Designing a nanobody against a Bilophila Gp49 family protein

The target is a Gp49 family protein from Bilophila: MSDLKTYIGVKRIQAEPQERNGKPGYRVIYGPDGYESWSPKDVFEAAYLPISRPDRLMVDDINDFINASDVHVEKRGEKSTLVEIEFPTGWKDYEVSSCVDPANYDEELGKQYALANIASRLWKTLGFVLQWADHGLKTT

The starting nanobody, numbered sequentially rather than by an antibody scheme: EVQLVESGGGVVQPGGSLRLSCVASRITFGLFFMAWYRQTPGNQRDWLATIFFTDKTYYADSVKGRFTVSRDNAKNTVYLQMNSLRPEDTALYYCRDILRNYWGQGTLVTVSS

Co-folded model of the target and the binder:
Amino acid sequence: MSDLKTYIGVKRIQAEPQERNGKPGYRVIYGPDGYESWSPKDVFEAAYLPISRPDRLMVDDINDFINASDVHVEKRGEKSTLVEIEFPTGWKDYEVSSCVDPANYDEELGKQYALANIASRLWKTLGFVLQWADHGLKTT
Amino acid sequence: EVQLVESGGGVVQPGGSLRLSCVASRITFGLFFMAWYRQTPGNQRDWLATIFFTDKTYYADSVKGRFTVSRDNAKNTVYLQMNSLRPEDTALYYCRDILRNYWGQGTLVTVSS
């Protein structure tokens, strides 16, 4: 029986586009010691997303992530808007926005309300990831 | 905790203009769903305008065409540009983070001759 255990980790890196041997890719810089590698374009882009600042998320980062997502909007009943979003990771999220009086139903307003709730949850989720990528885990 | 601080209120003649600002502290949150309200003594707060993080905007009929909401993400600031002001626009103006239900302290606008 093997003693292998499964681990996950996250990284914050810096990178720039760089061709190597005629192939598109990225020059990748790791951590404070400046270790470098090169990654093929398809491998790099499956693993990393840009953020606008090195140490915090901005509203524009969340908006960009949502704009890269697949959004479906559907009226449910007389007064509710259902939003289904599939993020670039393949993860899905759902939000429903409802008005009190069906006469006030406005699908676009409902969509914006739902997206704002989704964005707020994304802020927490991606903020957790960034904290981990930037600071690692505390040891005791 | 979010802290919202409005500014830019003052006294202005009818037909005048003012620009209100709402600055949010605590950069650990995003301003995804912001709104402006106003209140006269003895009345409930009235909704005026909303701005979403997508830059989609909505206005109450009473201010449509005269008021414009906008934002500057780099400054964590939302603005209310008020034009063609009328005496009935005299009120205490509040910004609100809808998702977190946080209110600022308000800034007073007085429109009088």

Every structure and binding effect described here is computed, not measured.

1. What does Y58E do to the binder's CDR2, where Tyr58 rests on target Leu109 and hydrogen-bonds to its backbone? Prediction: The design ranks far worse than the start, which remains the running best. No reliable bound arrangement emerges. A plausible reason is that a charged glutamate cannot replace a ring against a nonpolar leucine, especially near acidic target Glu108.

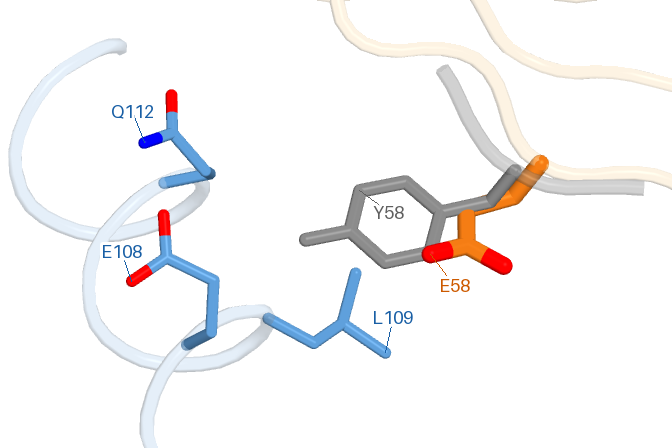
Y58E beside target Glu108, Leu109 and Gln112, with the old side chain gray, the new one orange and target residues blue. Dashes in these pictures mark polar contacts in a single prediction; the description keeps to bonds found in a majority of the models.

2. How does F32P+F52L fare? In CDR1, Phe32 touches target Val59, Ile62, Ala116, Ala119, Ser120 and Trp123; in CDR2, Phe52 touches target Leu109, Gln112, Tyr113 and Ala116. Prediction: It ranks far worse than the running best, and the binder's placement is uncertain. Removing both rings probably uncovers much of this helical surface, and proline may also distort CDR1.

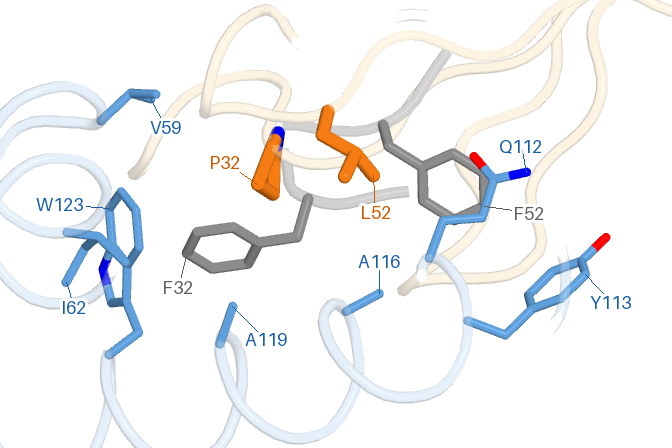
F32P+F52L with target Val59, Ile62, Gln112, Tyr113, Ala116, Ala119 and Trp123.

3. What about F52I alone, replacing the ring that meets target Leu109, Gln112, Tyr113 and Ala116? Prediction: This ranks worse than the running best. Binder Ile52 retains only Gln112, although Leu99 in CDR3 picks up target Tyr113. Isoleucine is hydrophobic too, but seems to lack the ring's reach.

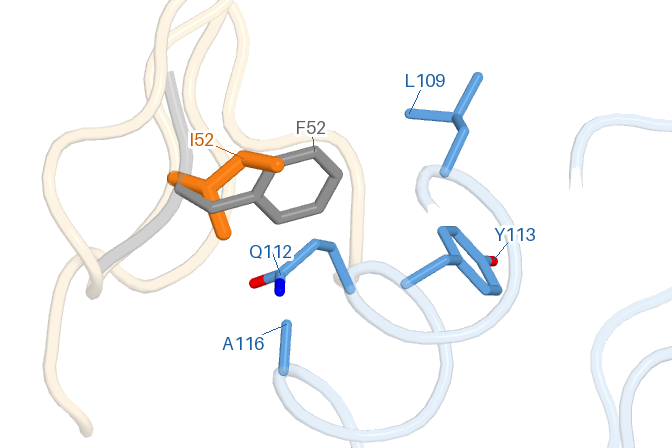
F52I with target Leu109, Gln112, Tyr113 and Ala116.

4. What follows from Y58F+I98P? Binder Tyr58 loses the hydroxyl available for bonding to target Leu109, while Ile98 in CDR3 has no lasting target contact. Prediction: The pair ranks better, and both substitutions enter the running best. Binder Phe58 lies against target Glu108, Leu109 and Gln112, Pro98 makes no lasting contact, and binder Leu99 loosens from target Ala116 and Asn117. Broader ring packing may outweigh the lost hydrogen bond, though proline could also contribute by shaping CDR3.

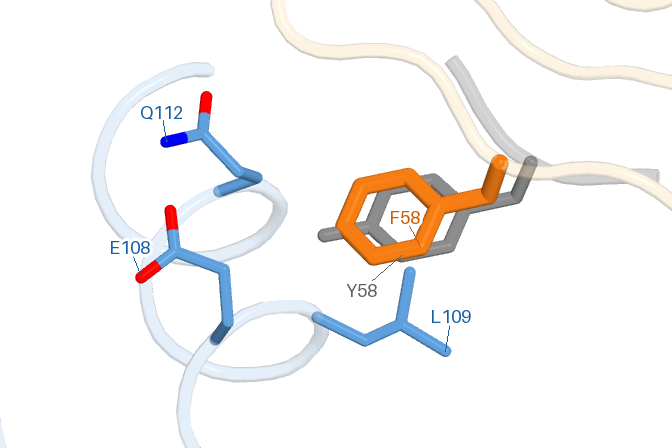
Y58F with target Glu108, Leu109 and Gln112.

5. Where does F32Y+K56S land? It adds a hydroxyl to the binder ring spanning target Val59, Ile62 and Trp123, and shortens a CDR2 lysine lying against target Glu108 and Gln112. Prediction: Against the running best, it ranks worse. Binder Tyr32 keeps only target Ala116, Ala119 and Ser120, while Ser56 hydrogen-bonds to target Gln112. The extra hydroxyl may fit poorly in a largely nonpolar patch, but its effect is not isolated.

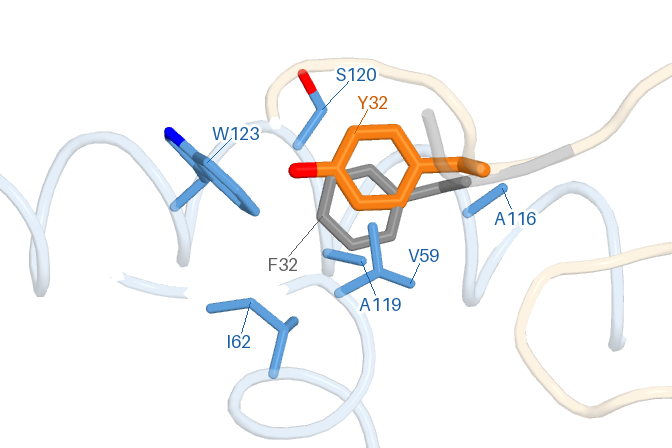
F32Y with target Val59, Ile62, Ala116, Ala119, Ser120 and Trp123.

6. What happens with T28S+F58H, given that Thr28 in CDR1 now only grazes target Trp123, and binder Phe58 covers target Glu108, Leu109 and Gln112? Prediction: The design ranks worse, so the running best stands. Binder Ser28 stays marginal, His58 holds only target Leu109, and binder Phe52 loses target Ala116. The smaller, more polar ring at position 58 is the likelier cause.

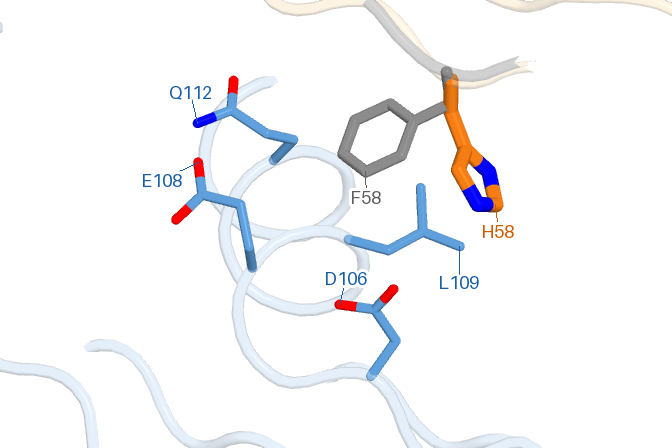
F58H with target Asp106, Glu108, Leu109 and Gln112.

7. How does G30P affect the design, stiffening CDR1 where glycine brushes target Val59 and Trp123? Prediction: It ranks about level with the running best and is not carried forward. Binder Pro30 and Phe29 settle against target Trp123, and binder Phe53 gains target Val59, but binder Phe52 loses target Ala116. The gains and losses may roughly cancel.

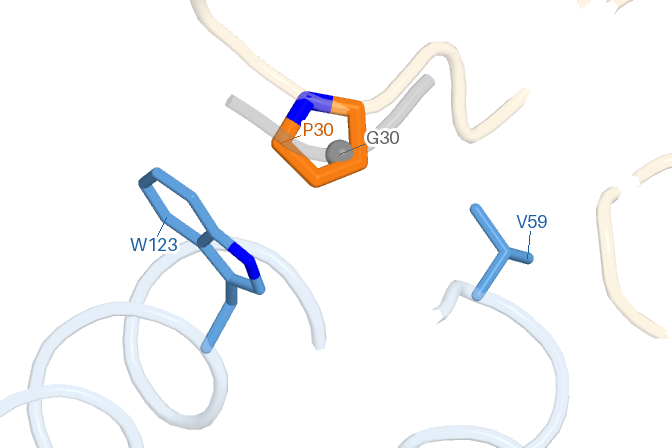
G30P with target Val59 and Trp123.

8. What comes of L99M in CDR3, where leucine only skims target Asn117 and Ser120? Prediction: A better ranking makes this the running best. Binder Met99 meets target Ala116, Asn117 and Ser120, and binder Phe53 gains target Val59. This lone substitution accounts for the improvement, probably because a longer, unbranched side chain can follow the helix surface more closely.

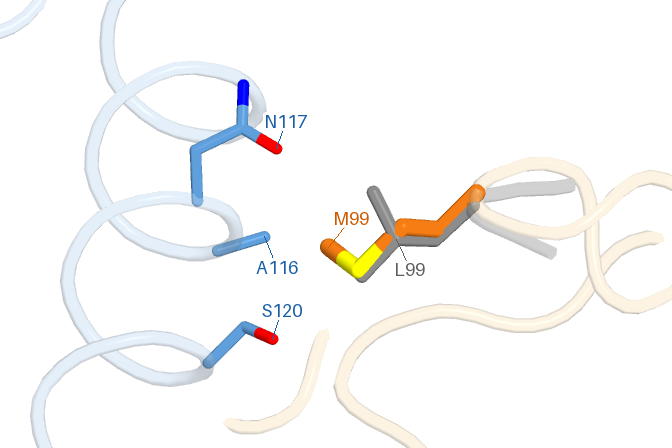
L99M with target Ala116, Asn117 and Ser120.

9. What is the effect of F32L+R100S? Binder Phe32 bridges the target patch that includes Val59, Ile62 and Trp123, and Arg100 in CDR3 hydrogen-bonds to target Ser120. Prediction: Together they rank worse than the running best. Binder Leu32 touches only Ser120, Ser100 has no steady partner, and binder Met99 loses target Ala116 and Ser120. Reduced packing and the missing hydrogen bond could each contribute.

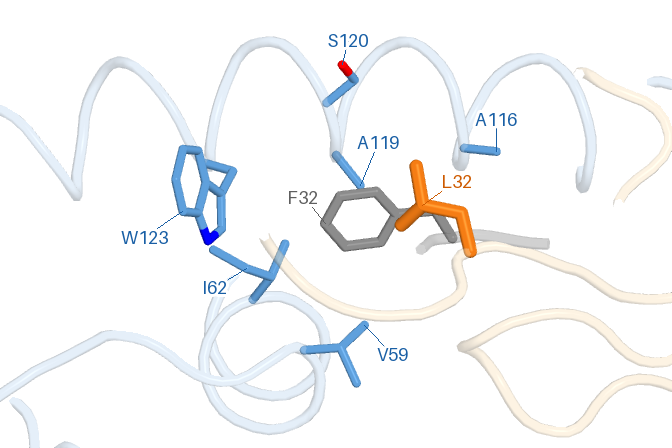
F32L with target Val59, Ile62, Ala116, Ala119, Ser120 and Trp123.

10. How does G30L+F53I compare? Binder Gly30 hardly reaches target Val59 and Trp123, while Phe53 in CDR2 contacts target Val59, Asn63, Ile66, Leu115, Ala116 and Ala119. Prediction: It ranks far worse than the running best. Binder Leu30 now presses on Val59 and Trp123. Ile53 gains target Ile62 and a backbone hydrogen bond with Asn63, but leaves Ile66, Leu115 and Ala116. Binder Phe32 also loses target Val59, Ile62 and Ala116, suggesting that the new contacts come at a neighbour's expense.

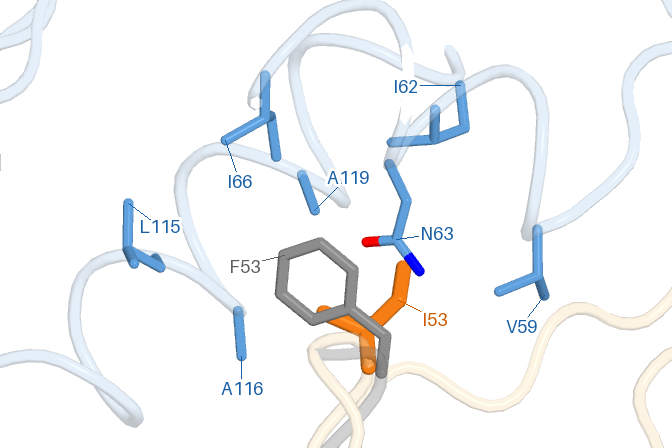
F53I with target Val59, Ile62, Asn63, Ile66, Leu115, Ala116 and Ala119.

11. What does F29D+F33V do in CDR1, where Phe29 lightly touches target Trp123 and Phe33 sits against target Tyr113 and Ala116? Prediction: This design ranks better, and the running best takes both substitutions. Binder Asp29 forms a salt bridge with target Lys124, Val33 keeps Tyr113, and binder Met99 loses target Ser120. Exchanging a little-used ring for a charge pair plausibly outweighs the reduced packing, though neither substitution is tested alone.

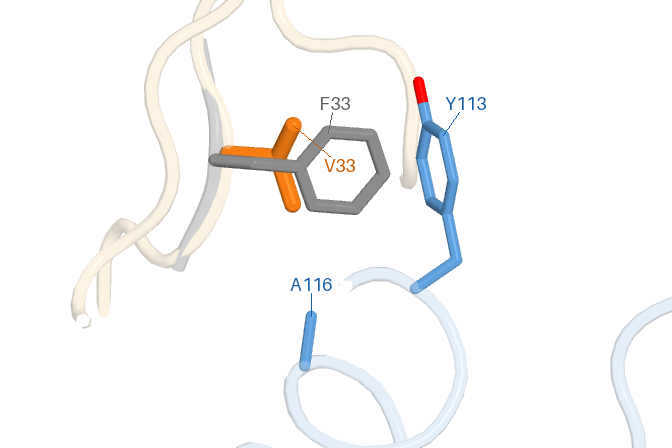
F33V with target Tyr113 and Ala116.

12. What about F53S+F58H, which puts polar side chains where binder Phe53 meets the target patch around Ile66 and Leu115, and Phe58 meets target Glu108, Leu109 and Gln112? Prediction: The result ranks far worse than the running best, with no dependable model of the complex. Since the earlier His58 design still has a defined interface, losing the ring at position 53 is probably the larger problem.

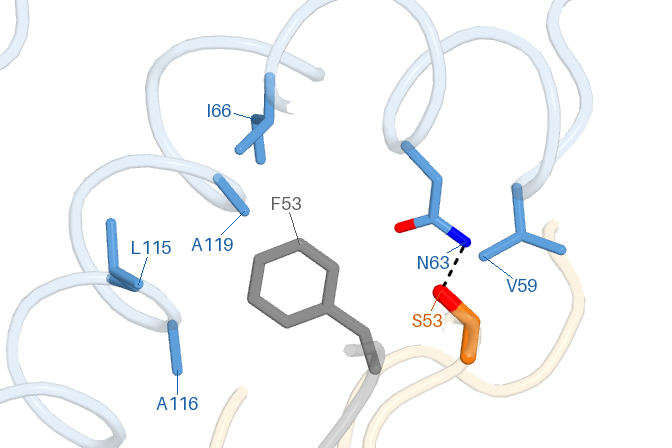
F53S with target Val59, Asn63, Ile66, Leu115, Ala116 and Ala119.

13. Where does D29L+F32Y rank, changing the binder's partner for target Lys124 and its ring against target Val59, Ile62 and Trp123? Prediction: It ranks worse than the running best. Binder Leu29 leans on Trp123 but cannot form the salt bridge, and Tyr32 loses Ile62 and Trp123. Both Tyr32 designs lose those contacts, hinting that the hydroxyl shifts the ring, although the missing charge may matter too.

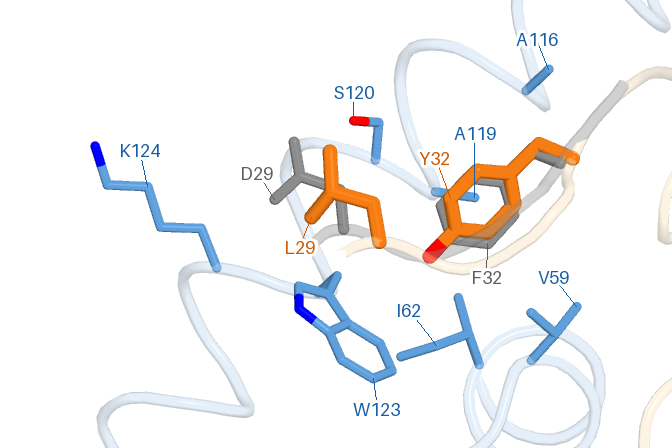
D29L+F32Y with target Val59, Ile62, Ala116, Ala119, Ser120, Trp123 and Lys124.

14. What results from T54Q+P98W? Thr54 in CDR2 touches and hydrogen-bonds to target Gln112, while binder Pro98 just brushes target Tyr113. Prediction: Compared with the running best, it ranks far worse. Binder Gln54 hydrogen-bonds to target Asn63, Asn67 and Gln112, and Trp98 lies against Tyr113. However, binder Val33, Phe53 and Lys56 lose target Tyr113, Val59 and Glu108, respectively. The added bulk may unsettle the existing fit, and new hydrogen bonds must repay the cost of shedding water.

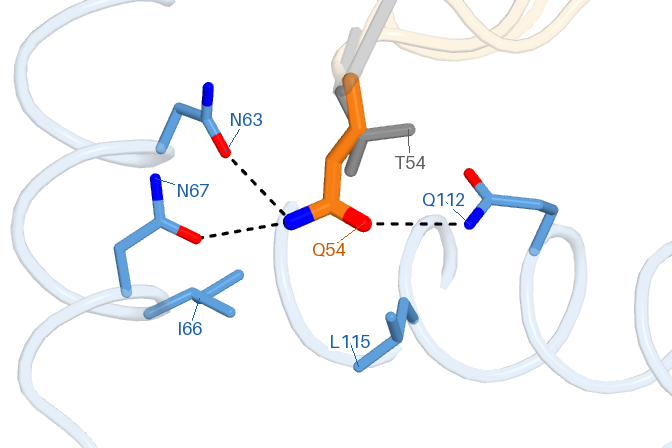
T54Q with target Asn63, Ile66, Asn67, Gln112 and Leu115.

15. How does F58Y+M99F fare, restoring the binder's tyrosine where Phe58 meets target Glu108, Leu109 and Gln112, and placing a ring where Met99 meets target Ala116 and Asn117? Prediction: The pair ranks worse than the running best. Binder Tyr58 keeps only Leu109. Phe99 adds target Tyr113 as binder Val33 loses it, and binder Phe53 and Lys56 again lose target Val59 and Glu108. Narrower packing at 58 or crowding at 99 could be responsible.

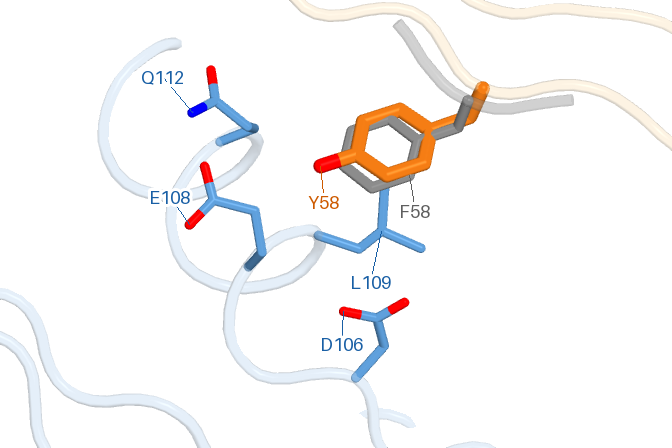
F58Y with target Asp106, Glu108, Leu109 and Gln112.

16. What does F53T do alone, replacing the binder ring against target Val59, Asn63, Ile66, Leu115, Ala116 and Ala119? Prediction: It ranks far worse than the running best, and the binder cannot be placed with confidence. Threonine, like serine and isoleucine, is probably too small to span this mostly hydrophobic surface.

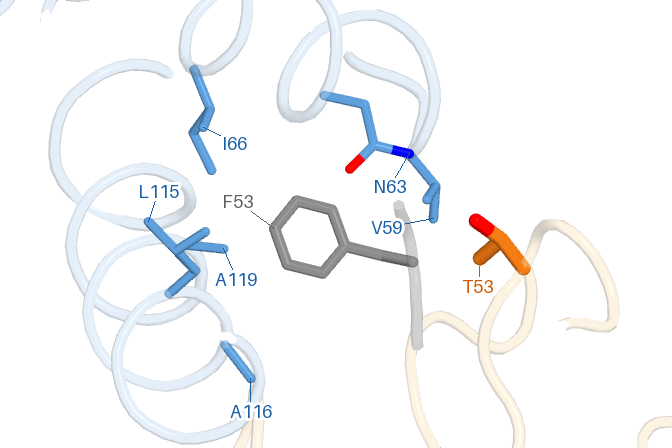
F53T with target Val59, Asn63, Ile66, Leu115, Ala116 and Ala119.

The overall best is design 11, carrying F29D+F33V+Y58F+I98P+L99M. It ranks far better than the start, and its interface is predicted with confidence.

Its sequence: EVQLVESGGGVVQPGGSLRLSCVASRITDGLFVMAWYRQTPGNQRDWLATIFFTDKTFYADSVKGRFTVSRDNAKNTVYLQMNSLRPEDTALYYCRDPMRNYWGQGTLVTVSS

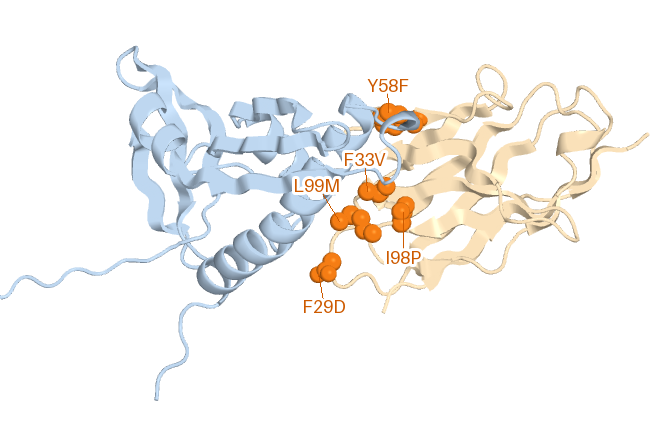
The whole final complex, with the target pale blue, the binder pale orange and side chains that differ from the start as orange spheres.

What does this target want from a binder? The predictions favor phenylalanines at binder positions 32, 52, 53 and 58, spread across the target's helices. Phe32 and Phe53 cover the largely nonpolar surface around target Val59, Ala116 and Ala119, while Phe52 and Phe58 meet the region around target Leu109 and Gln112. Around these rings, they favor a flexible methionine at 99 and an aspartate at 29 facing target Lys124, the latter arriving together with valine at 33. Binder Thr54 and framework Asn73 supply modelled hydrogen bonds to target Gln112 and Asp60, respectively.

The predictions disfavor designs that shrink those phenylalanines, make them more polar, or put bulky rings at binder positions 98 and 99, though much of this evidence comes from paired substitutions. A new contact appears most useful when it leaves the central aromatic packing intact.